This site poses a problem of mixed chemistry. A cluster of acidic side chains lies near a patch of aromatic rings, so a binder must satisfy charged groups and cover nonpolar surface along the same face. The target is a mycobacterial protein of the 4'-phosphopantetheinyl transferase superfamily, and the binder is an 84-residue minibinder. All structures and effects on binding described here come from computer prediction, not from laboratory tests.

Target sequence: MVGRSGAVRSVGIDAEPHDVLPNGVLDAISLPAERAELSRSMPAGLHWDRILFCAKEATYKAWFPLTERWLGFEDAHITFDADASGMTGRFRSRILIDPSALSGPPLTTLSGRWSVERGLVLTAIVL

Starting binder: QRLDIEGLSFEEAIEAVLEAFRIDPGITEDEVIDIIRENKDDSIDTILARIKERMEESKDVDRVVIKLYLRFLRKVLEEFMRRR

Folding the sequences together gives this model.
Amino acid sequence: MVGRSGAVRSVGIDAEPHDVLPNGVLDAISLPAERAELSRSMPAGLHWDRILFCAKEATYKAWFPLTERWLGFEDAHITFDADASGMTGRFRSRILIDPSALSGPPLTTLSGRWSVERGLVLTAIVL
Amino acid sequence: QRLDIEGLSFEEAIEAVLEAFRIDPGITEDEVIDIIRENKDDSIDTILARIKERMEESKDVDRVVIKLYLRFLRKVLEEFMRRR
Repeated sequence: MVGRSGAVRSVGIDAEPHDVLPNGVLDAISLPAERAELSRSMPAGLHWDRILFCAKEATYKAWFPLTERWLGFEDAHITFDADASGMTGRFRSRILIDPSALSGPPLTTLSGRWSVERGLVLTAIVL
Repeated sequence: QRLDIEGLSFEEAIEAVLEAFRIDPGITEDEVIDIIRENKDDSIDTILARIKERMEESKDVDRVVIKLYLRFLRKVLEEFMRRR
């Protein structure tokens, strides 16, 4: 898996089974505002708890090479949009701590895409 | 909510991670410490891969739980092995 040469600052990708999270995990990885927002912005029939986790992982993976600093689950507020299909869409990760990178512009918001297909959740951020 | 490891010893930080959630990690503190010590000359990525392999041997541990704990164990390793 390789980003395009000269056009890519960082990449974060994650894949998960499309299934509910084990008990306790959603509370460990989500903000109260994220939990309140899940049903309002997303189509019925999706496991938004797992999709949120997958997006949090993609965010960390894109973040860490550029900062070499910890990003806790509570340090990003993720919001989602769905495309007309209801099985793909976009997400934005609003960084809630110092967004400074080692070089280049700060990482105030990271944008990514999510998809659900054939029992898998995929999330990807390309900066 | 935030896991805070400032002021903790290495072993205290490992214990804090493994007890941070009310979710069985499928691995003991001693096992984690043994893996880290046995692989102390390897990269953090390699050490975490070894811990991941041990956790995957547990039949009761979901892959998400493994990813959750590995994220926090990386924090401990970064604080104590490469940046300190």

The target's acids include Asp14, Glu16 and Glu57, and its rings include Phe53, Tyr60, Phe64, Trp70 and Phe73. The binder meets them with its fourth helix, while its loops touch neighbouring surface. Each mutant is compared with the parent, meaning the best design so far.

## Mutant 1: Arg71→Glu

Carrying Arg71→Glu, the binder is predicted to be severely impaired in binding relative to the parent. The arginine, in helix 4, forms a salt bridge with target Glu57, hydrogen-bonds to the target backbone at Lys56 and Leu71, and lies against Tyr60, Trp70 and Phe73. With glutamate, no reliable binding pose emerges. It cannot donate those hydrogen bonds and would bring a negative charge toward Glu57, which probably explains the loss.

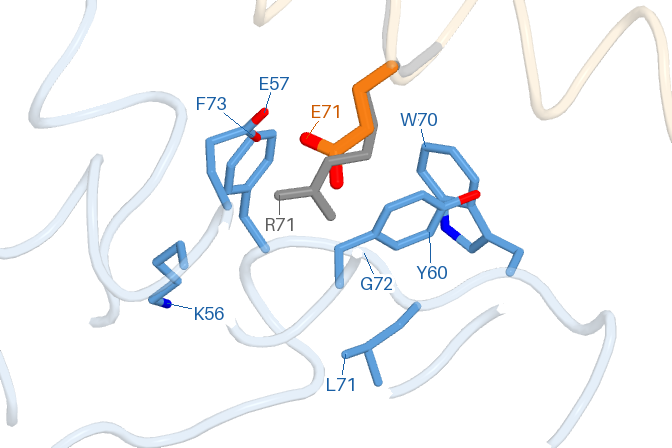
Arg71→Glu laid onto the parent's pose, with the old side chain gray, the new one orange and target residues, including Glu57, Tyr60 and Trp70, blue. Here and below, any dashes link polar atoms that lie close in one sampled model; the description keeps to bonds found in a majority of the models.

## Mutant 2: Val64→Ala

Val64→Ala, compared with the parent, is predicted to enhance affinity greatly. Valine, early in helix 4, touches target Leu21, Val25, Arg50 and Phe53, whereas alanine touches only Phe53. Elsewhere, binder Lys67 gains contact with target Glu57 and binder Leu68 with Ala28, although binder Glu78 loses its packing against Phe64 and binder Asp62 comes close to the like-charged Glu16. A smaller side chain may let the helix seat better, and alanine also favors helical structure more than valine does. This mutant becomes the parent.

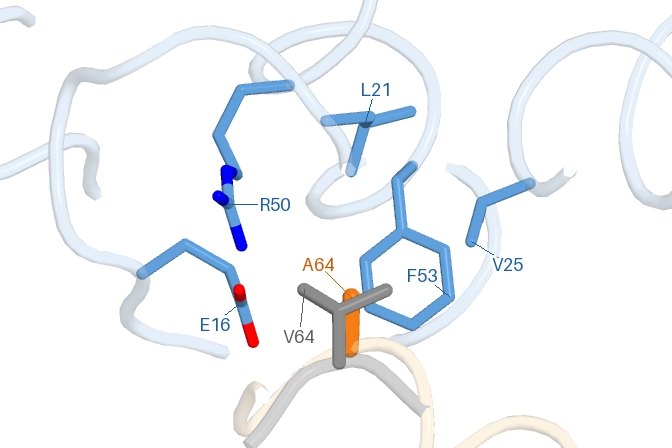
Val64→Ala beside target Leu21, Val25, Arg50 and Phe53.

## Mutant 3: Phe72→Leu

For the Phe72→Leu mutant, binding probably persists about unchanged. Phenylalanine, in helix 4, rests on target Trp70 and Phe73. Leucine keeps only Trp70, and binder Leu68 loses touch with target Ala28. A smaller hydrophobic group seems sufficient, but with no gain the parent stays.

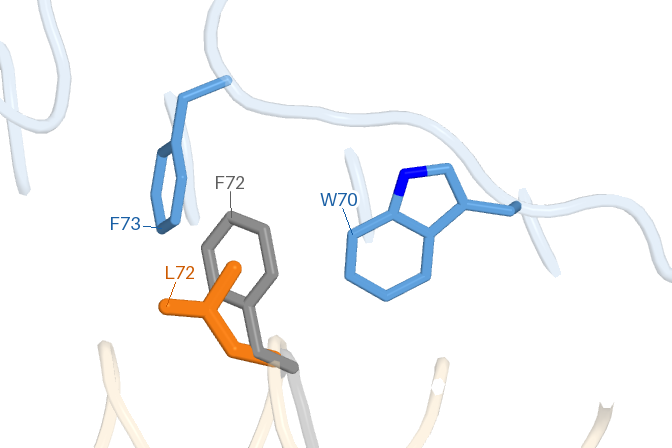
Phe72→Leu beside target Trp70 and Phe73.

## Mutant 4: Phe21→Arg

The Phe21→Arg mutant should bind far less tightly than the parent. The ring of this loop residue lies against target Ala28. With arginine the binder adopts a different pose, in which the new side chain merely grazes target Pro17. A charged group is presumably a poor cover for alanine's methyl, though the phenylalanine may also help shape the binder itself. Phe21 is retained.

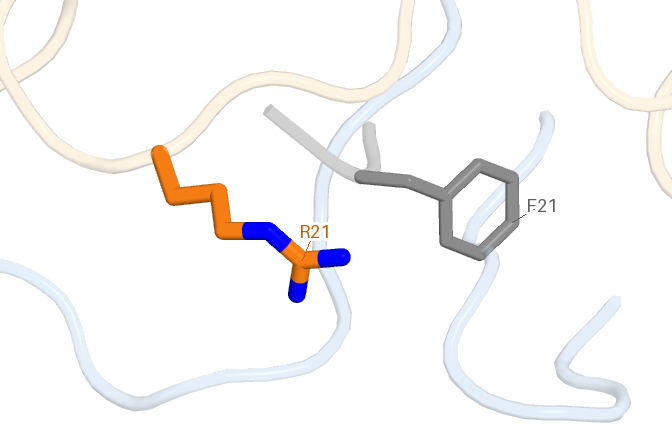
Phe21→Arg with the parent laid onto the new pose, and no target residue near enough to draw.

## Mutant 5: Arg82→Gln

Under Arg82→Gln, predicted affinity holds roughly steady. This position lies in the binder's C-terminal tail, where neither side chain makes lasting contact with the target. Its positive charge appears dispensable, and the parent is kept.

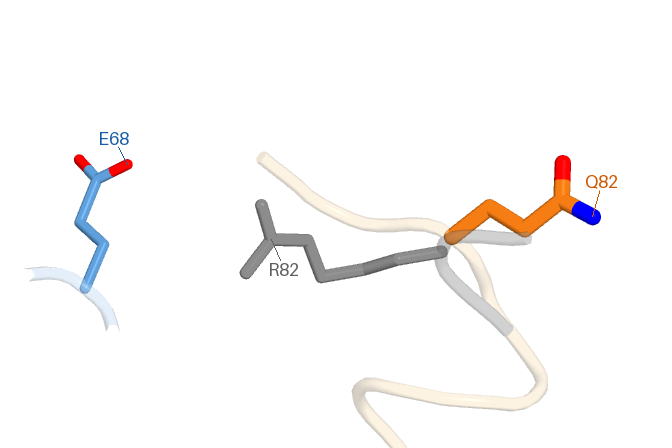
Arg82→Gln near target Glu68.

## Mutant 6: Lys67→Arg

According to the prediction, Lys67→Arg makes the binder much worse at holding the target. From helix 4, lysine forms salt bridges with target Asp14 and Glu16 and hydrogen-bonds to the backbone of Ala15. Arginine gives up all three, pairing instead with target Glu57 and reaching the backbone of Leu71 and the rings of Trp70 and Phe73. The pose shifts, and binder Ile23 leaves target Gly24 and Val25.

Conserving charge is therefore not enough. Lysine's compact ammonium group probably fits this acidic spot better than a broad guanidinium, which strays toward partners that binder Arg71 uses in the parent. Lys67 stays.

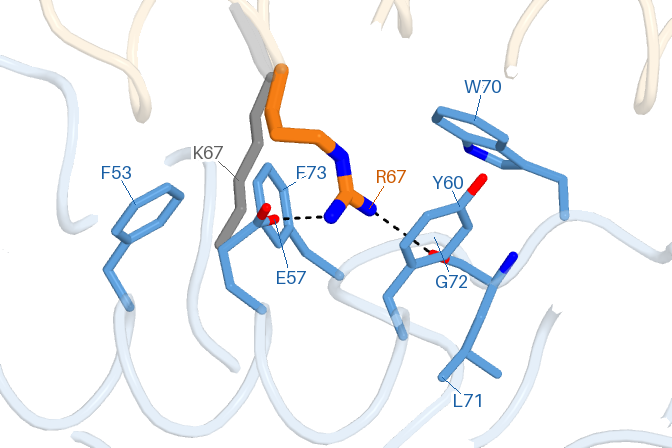
Lys67→Arg with the parent laid onto the new pose, among target Phe53, Glu57, Trp70, Leu71 and Phe73.

## Mutant 7: Asp62→Tyr

With Asp62→Tyr, the binder is expected to be badly impaired in binding. The aspartate, in the loop just before helix 4, touches target Pro22 and forms a salt bridge with Arg50, while sitting near the like-charged Glu16. The tyrosine mutant has no dependable pose and is set aside. Either lost charge or added bulk could be responsible, and this mutant alone cannot separate them.

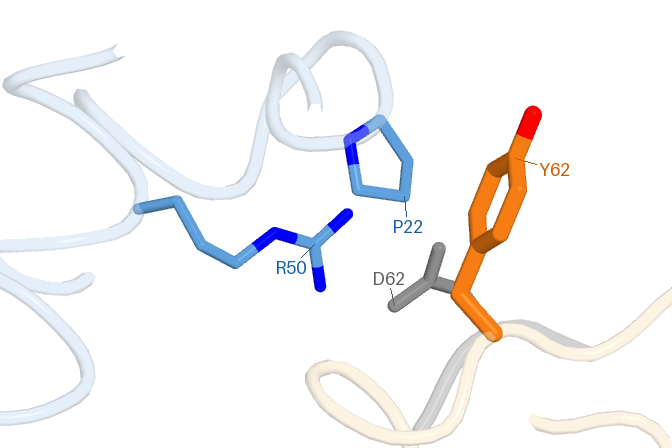
Asp62→Tyr laid onto the parent's pose, beside target Pro22 and Arg50.

## Mutant 8: Arg74→Glu

Arg74→Glu is predicted to enhance affinity over the parent. Arginine at this helix 4 position only brushes target Tyr60, whereas glutamate lies against it and forms a hydrogen bond. Binder Arg71 also gains a backbone hydrogen bond with target Trp70. A carboxylate is a good acceptor for a tyrosine hydroxyl, which plausibly accounts for the gain. The mutation is carried forward.

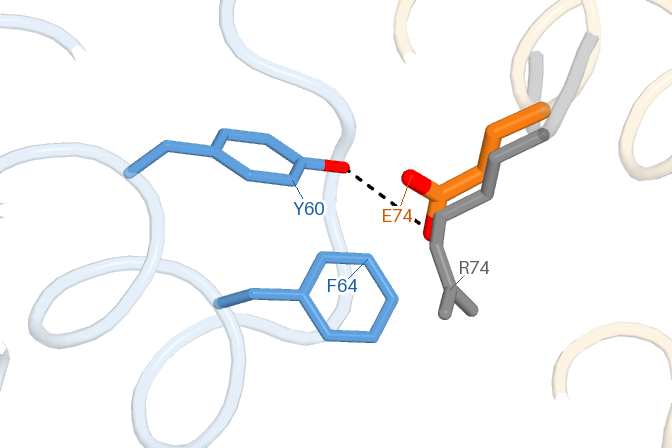
Arg74→Glu beside target Tyr60 and Phe64.

## Mutant 9: Asp62→Ser

For the Asp62→Ser mutant, binding probably deteriorates sharply. No credible pose remains once the aspartate that pairs with target Arg50 is replaced. Serine is small, so bulk cannot explain both this result and the tyrosine one. Both remove the carboxylate, suggesting that the salt bridge is worth more than any repulsion from target Glu16 costs. Asp62 remains.

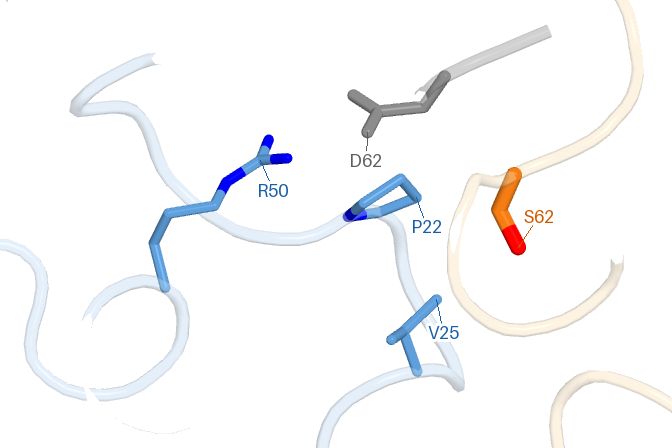
Asp62→Ser laid onto the parent's pose, beside target Pro22, Val25 and Arg50.

## Mutant 10: Ala64→Arg

The Ala64→Arg mutant should bind much more weakly than the parent. Alanine sits against target Phe53, while arginine yields no trustworthy pose. A long, charged side chain would probably crowd this largely nonpolar spot. Alanine outperforms both valine and arginine, consistent with limited room, and it is kept.

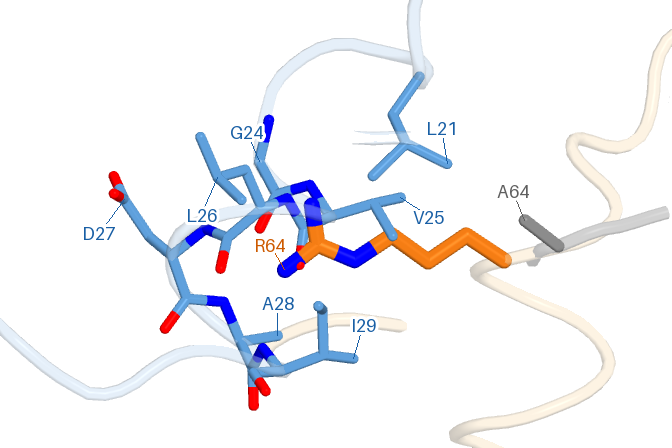
Ala64→Arg laid onto the parent's pose, among target Leu21, Val25, Ala28 and Ile29.

## Mutant 11: Lys75→Ala

Under Lys75→Ala, predicted affinity goes down steeply. Both side chains touch target Trp70 from helix 4, but with alanine, binder Arg71 loses its backbone hydrogen bond with Trp70 and binder Glu74 no longer packs against Tyr60. Lysine's long methylene chain may cover the indole better and steady its neighbours, although the contacts only partly explain so large a drop. The parent stands.

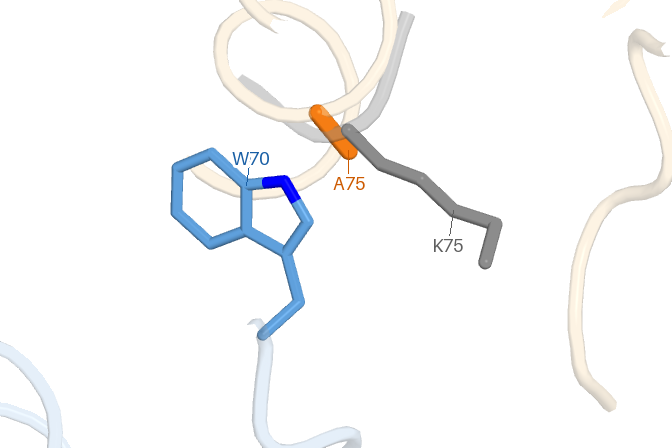
Lys75→Ala beside target Trp70.

## Mutant 12: Glu78→Leu

According to the prediction, Glu78→Leu makes the binder better at holding the target. Late in helix 4, glutamate scarcely reaches target Phe64, while leucine nestles against both Phe64 and Trp70. It can likely cover these rings without the cost of stripping water from a charge. This mutant is the new parent.

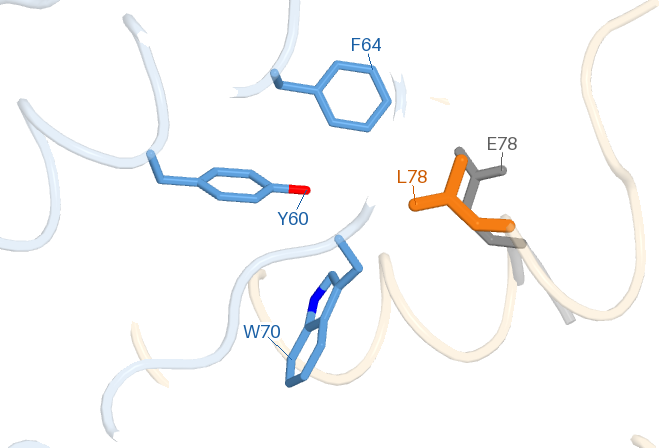
Glu78→Leu beside target Tyr60, Phe64 and Trp70.

## Mutant 13: Asp24→Pro

Carrying Asp24→Pro, the binder is predicted to be essentially unchanged in binding. Neither residue at this loop position keeps contact with the target. Binder Arg2 picks up a backbone hydrogen bond with target Glu74, without evident benefit. The loop seems to tolerate proline's rigidity, but the mutation is not adopted.

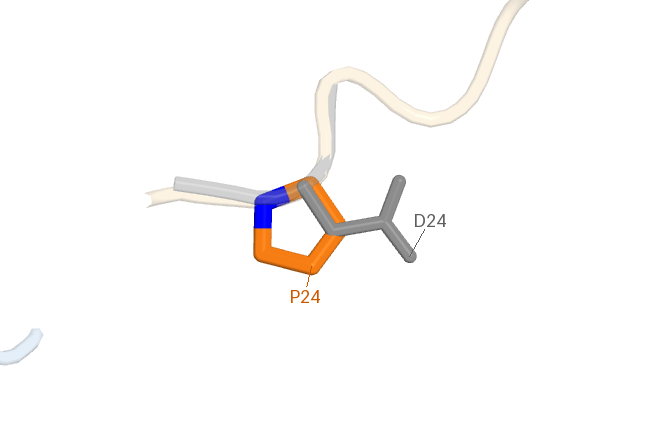
Asp24→Pro, with no target residue near enough to draw.

## Mutant 14: Phe10→Leu

Phe10→Leu, compared with the parent, is predicted to preserve affinity. The position belongs to helix 1, and neither side chain engages the target steadily. Exchanging hydrophobic residues here apparently matters little to the interface, so the parent continues.

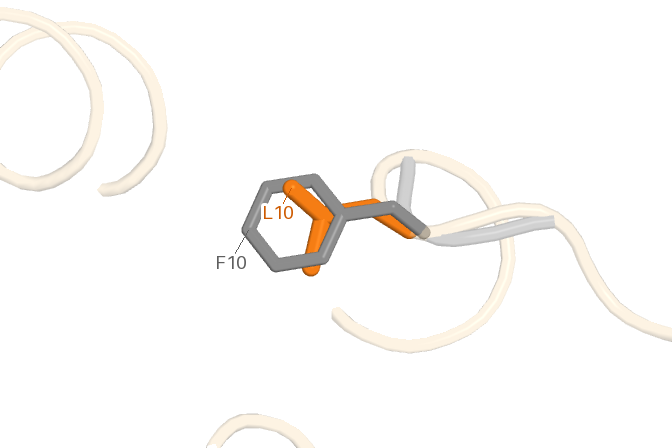
Phe10→Leu, with no target residue in drawing range.

## Mutant 15: Phe72→Leu

For Phe72→Leu, now made in a parent carrying Glu74 and Leu78, binding probably stays about the same. Leucine again keeps target Trp70 and loses Phe73, and this time binder Glu74 gains contact with Trp70. Similar results in two backgrounds suggest that the ring is optional. Phe72 nevertheless stays.

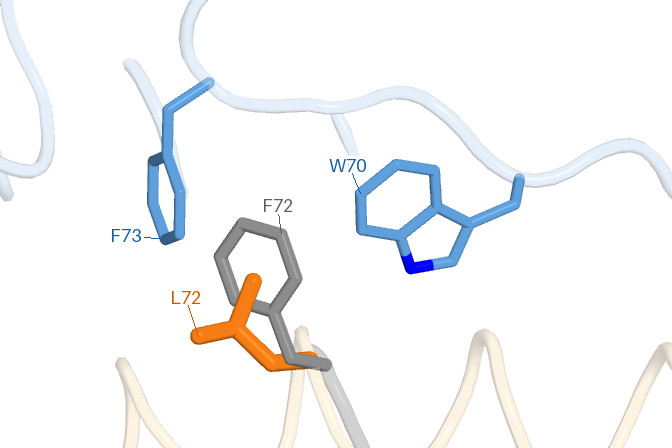
Phe72→Leu in the later parent, beside target Trp70 and Phe73.

## Mutant 16: Arg2→Lys

The Arg2→Lys mutant should bind about as well as the parent. Near the binder's N-terminus, arginine makes only glancing contact with target Glu74, and lysine forms a backbone hydrogen bond with it. This peripheral position seems to accept either base, and the parent is unchanged.

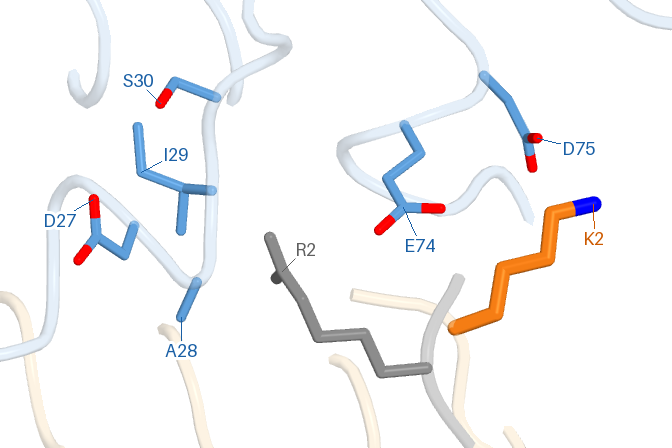
Arg2→Lys near target Asp27, Ala28, Glu74 and Asp75.

## Mutant 17: Arg71→Ile

Under Arg71→Ile, computed affinity falls drastically. Isoleucine might seem suited to the target's surrounding Tyr60, Trp70 and Phe73, yet no convincing pose is found. Like glutamate, it can neither pair with target Glu57 nor donate side-chain hydrogen bonds to the backbone at Lys56 and Leu71. Together the two mutants suggest that this position depends on a long, positively charged donor. Arg71 is retained.

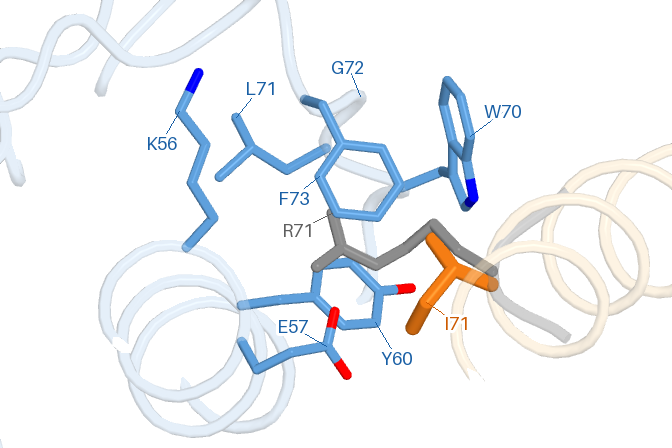
Arg71→Ile laid onto the parent's pose, among target Lys56, Glu57, Tyr60, Trp70, Leu71 and Phe73.

## What this target wants

The best design is mutant 12, which combines Val64→Ala, Arg74→Glu and Glu78→Leu. It is predicted to bind far better than the starting design, with a confidently modelled interface.

Final binder: QRLDIEGLSFEEAIEAVLEAFRIDPGITEDEVIDIIRENKDDSIDTILARIKERMEESKDVDRAVIKLYLRFLEKVLLEFMRRR

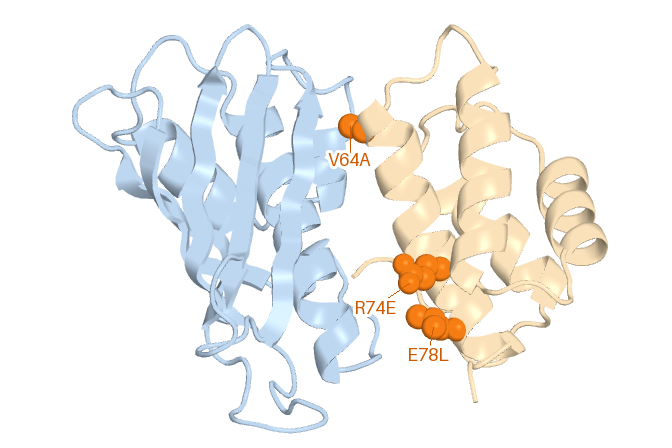
The final complex, with the target pale blue, the binder pale orange and the side chains that differ from the start as orange spheres.

The predictions favor a binder whose fourth helix and preceding loop present three well-placed charges: Asp62 for target Arg50, Lys67 for target Asp14 and Glu16, and Arg71 for target Glu57 and the nearby backbone. Around these, they favor a small residue at binder position 64 against target Phe53, and the binder's loop Phe21 against target Ala28.

Along the aromatic patch, the preferred binder residues are glutamate at 74 to hydrogen-bond with Tyr60, a long lysine at 75 against Trp70, and leucine at 78 against Phe64 and Trp70. Binder position 72 accepts phenylalanine or leucine, and positions 2, 10, 24 and 82 tolerate the substitutions tried.

The changes to avoid in the binder, by these predictions, are removing the charge at 62 or 71, swapping lysine for arginine at 67, adding bulk at 64, putting arginine at 21 and trimming 75 to alanine.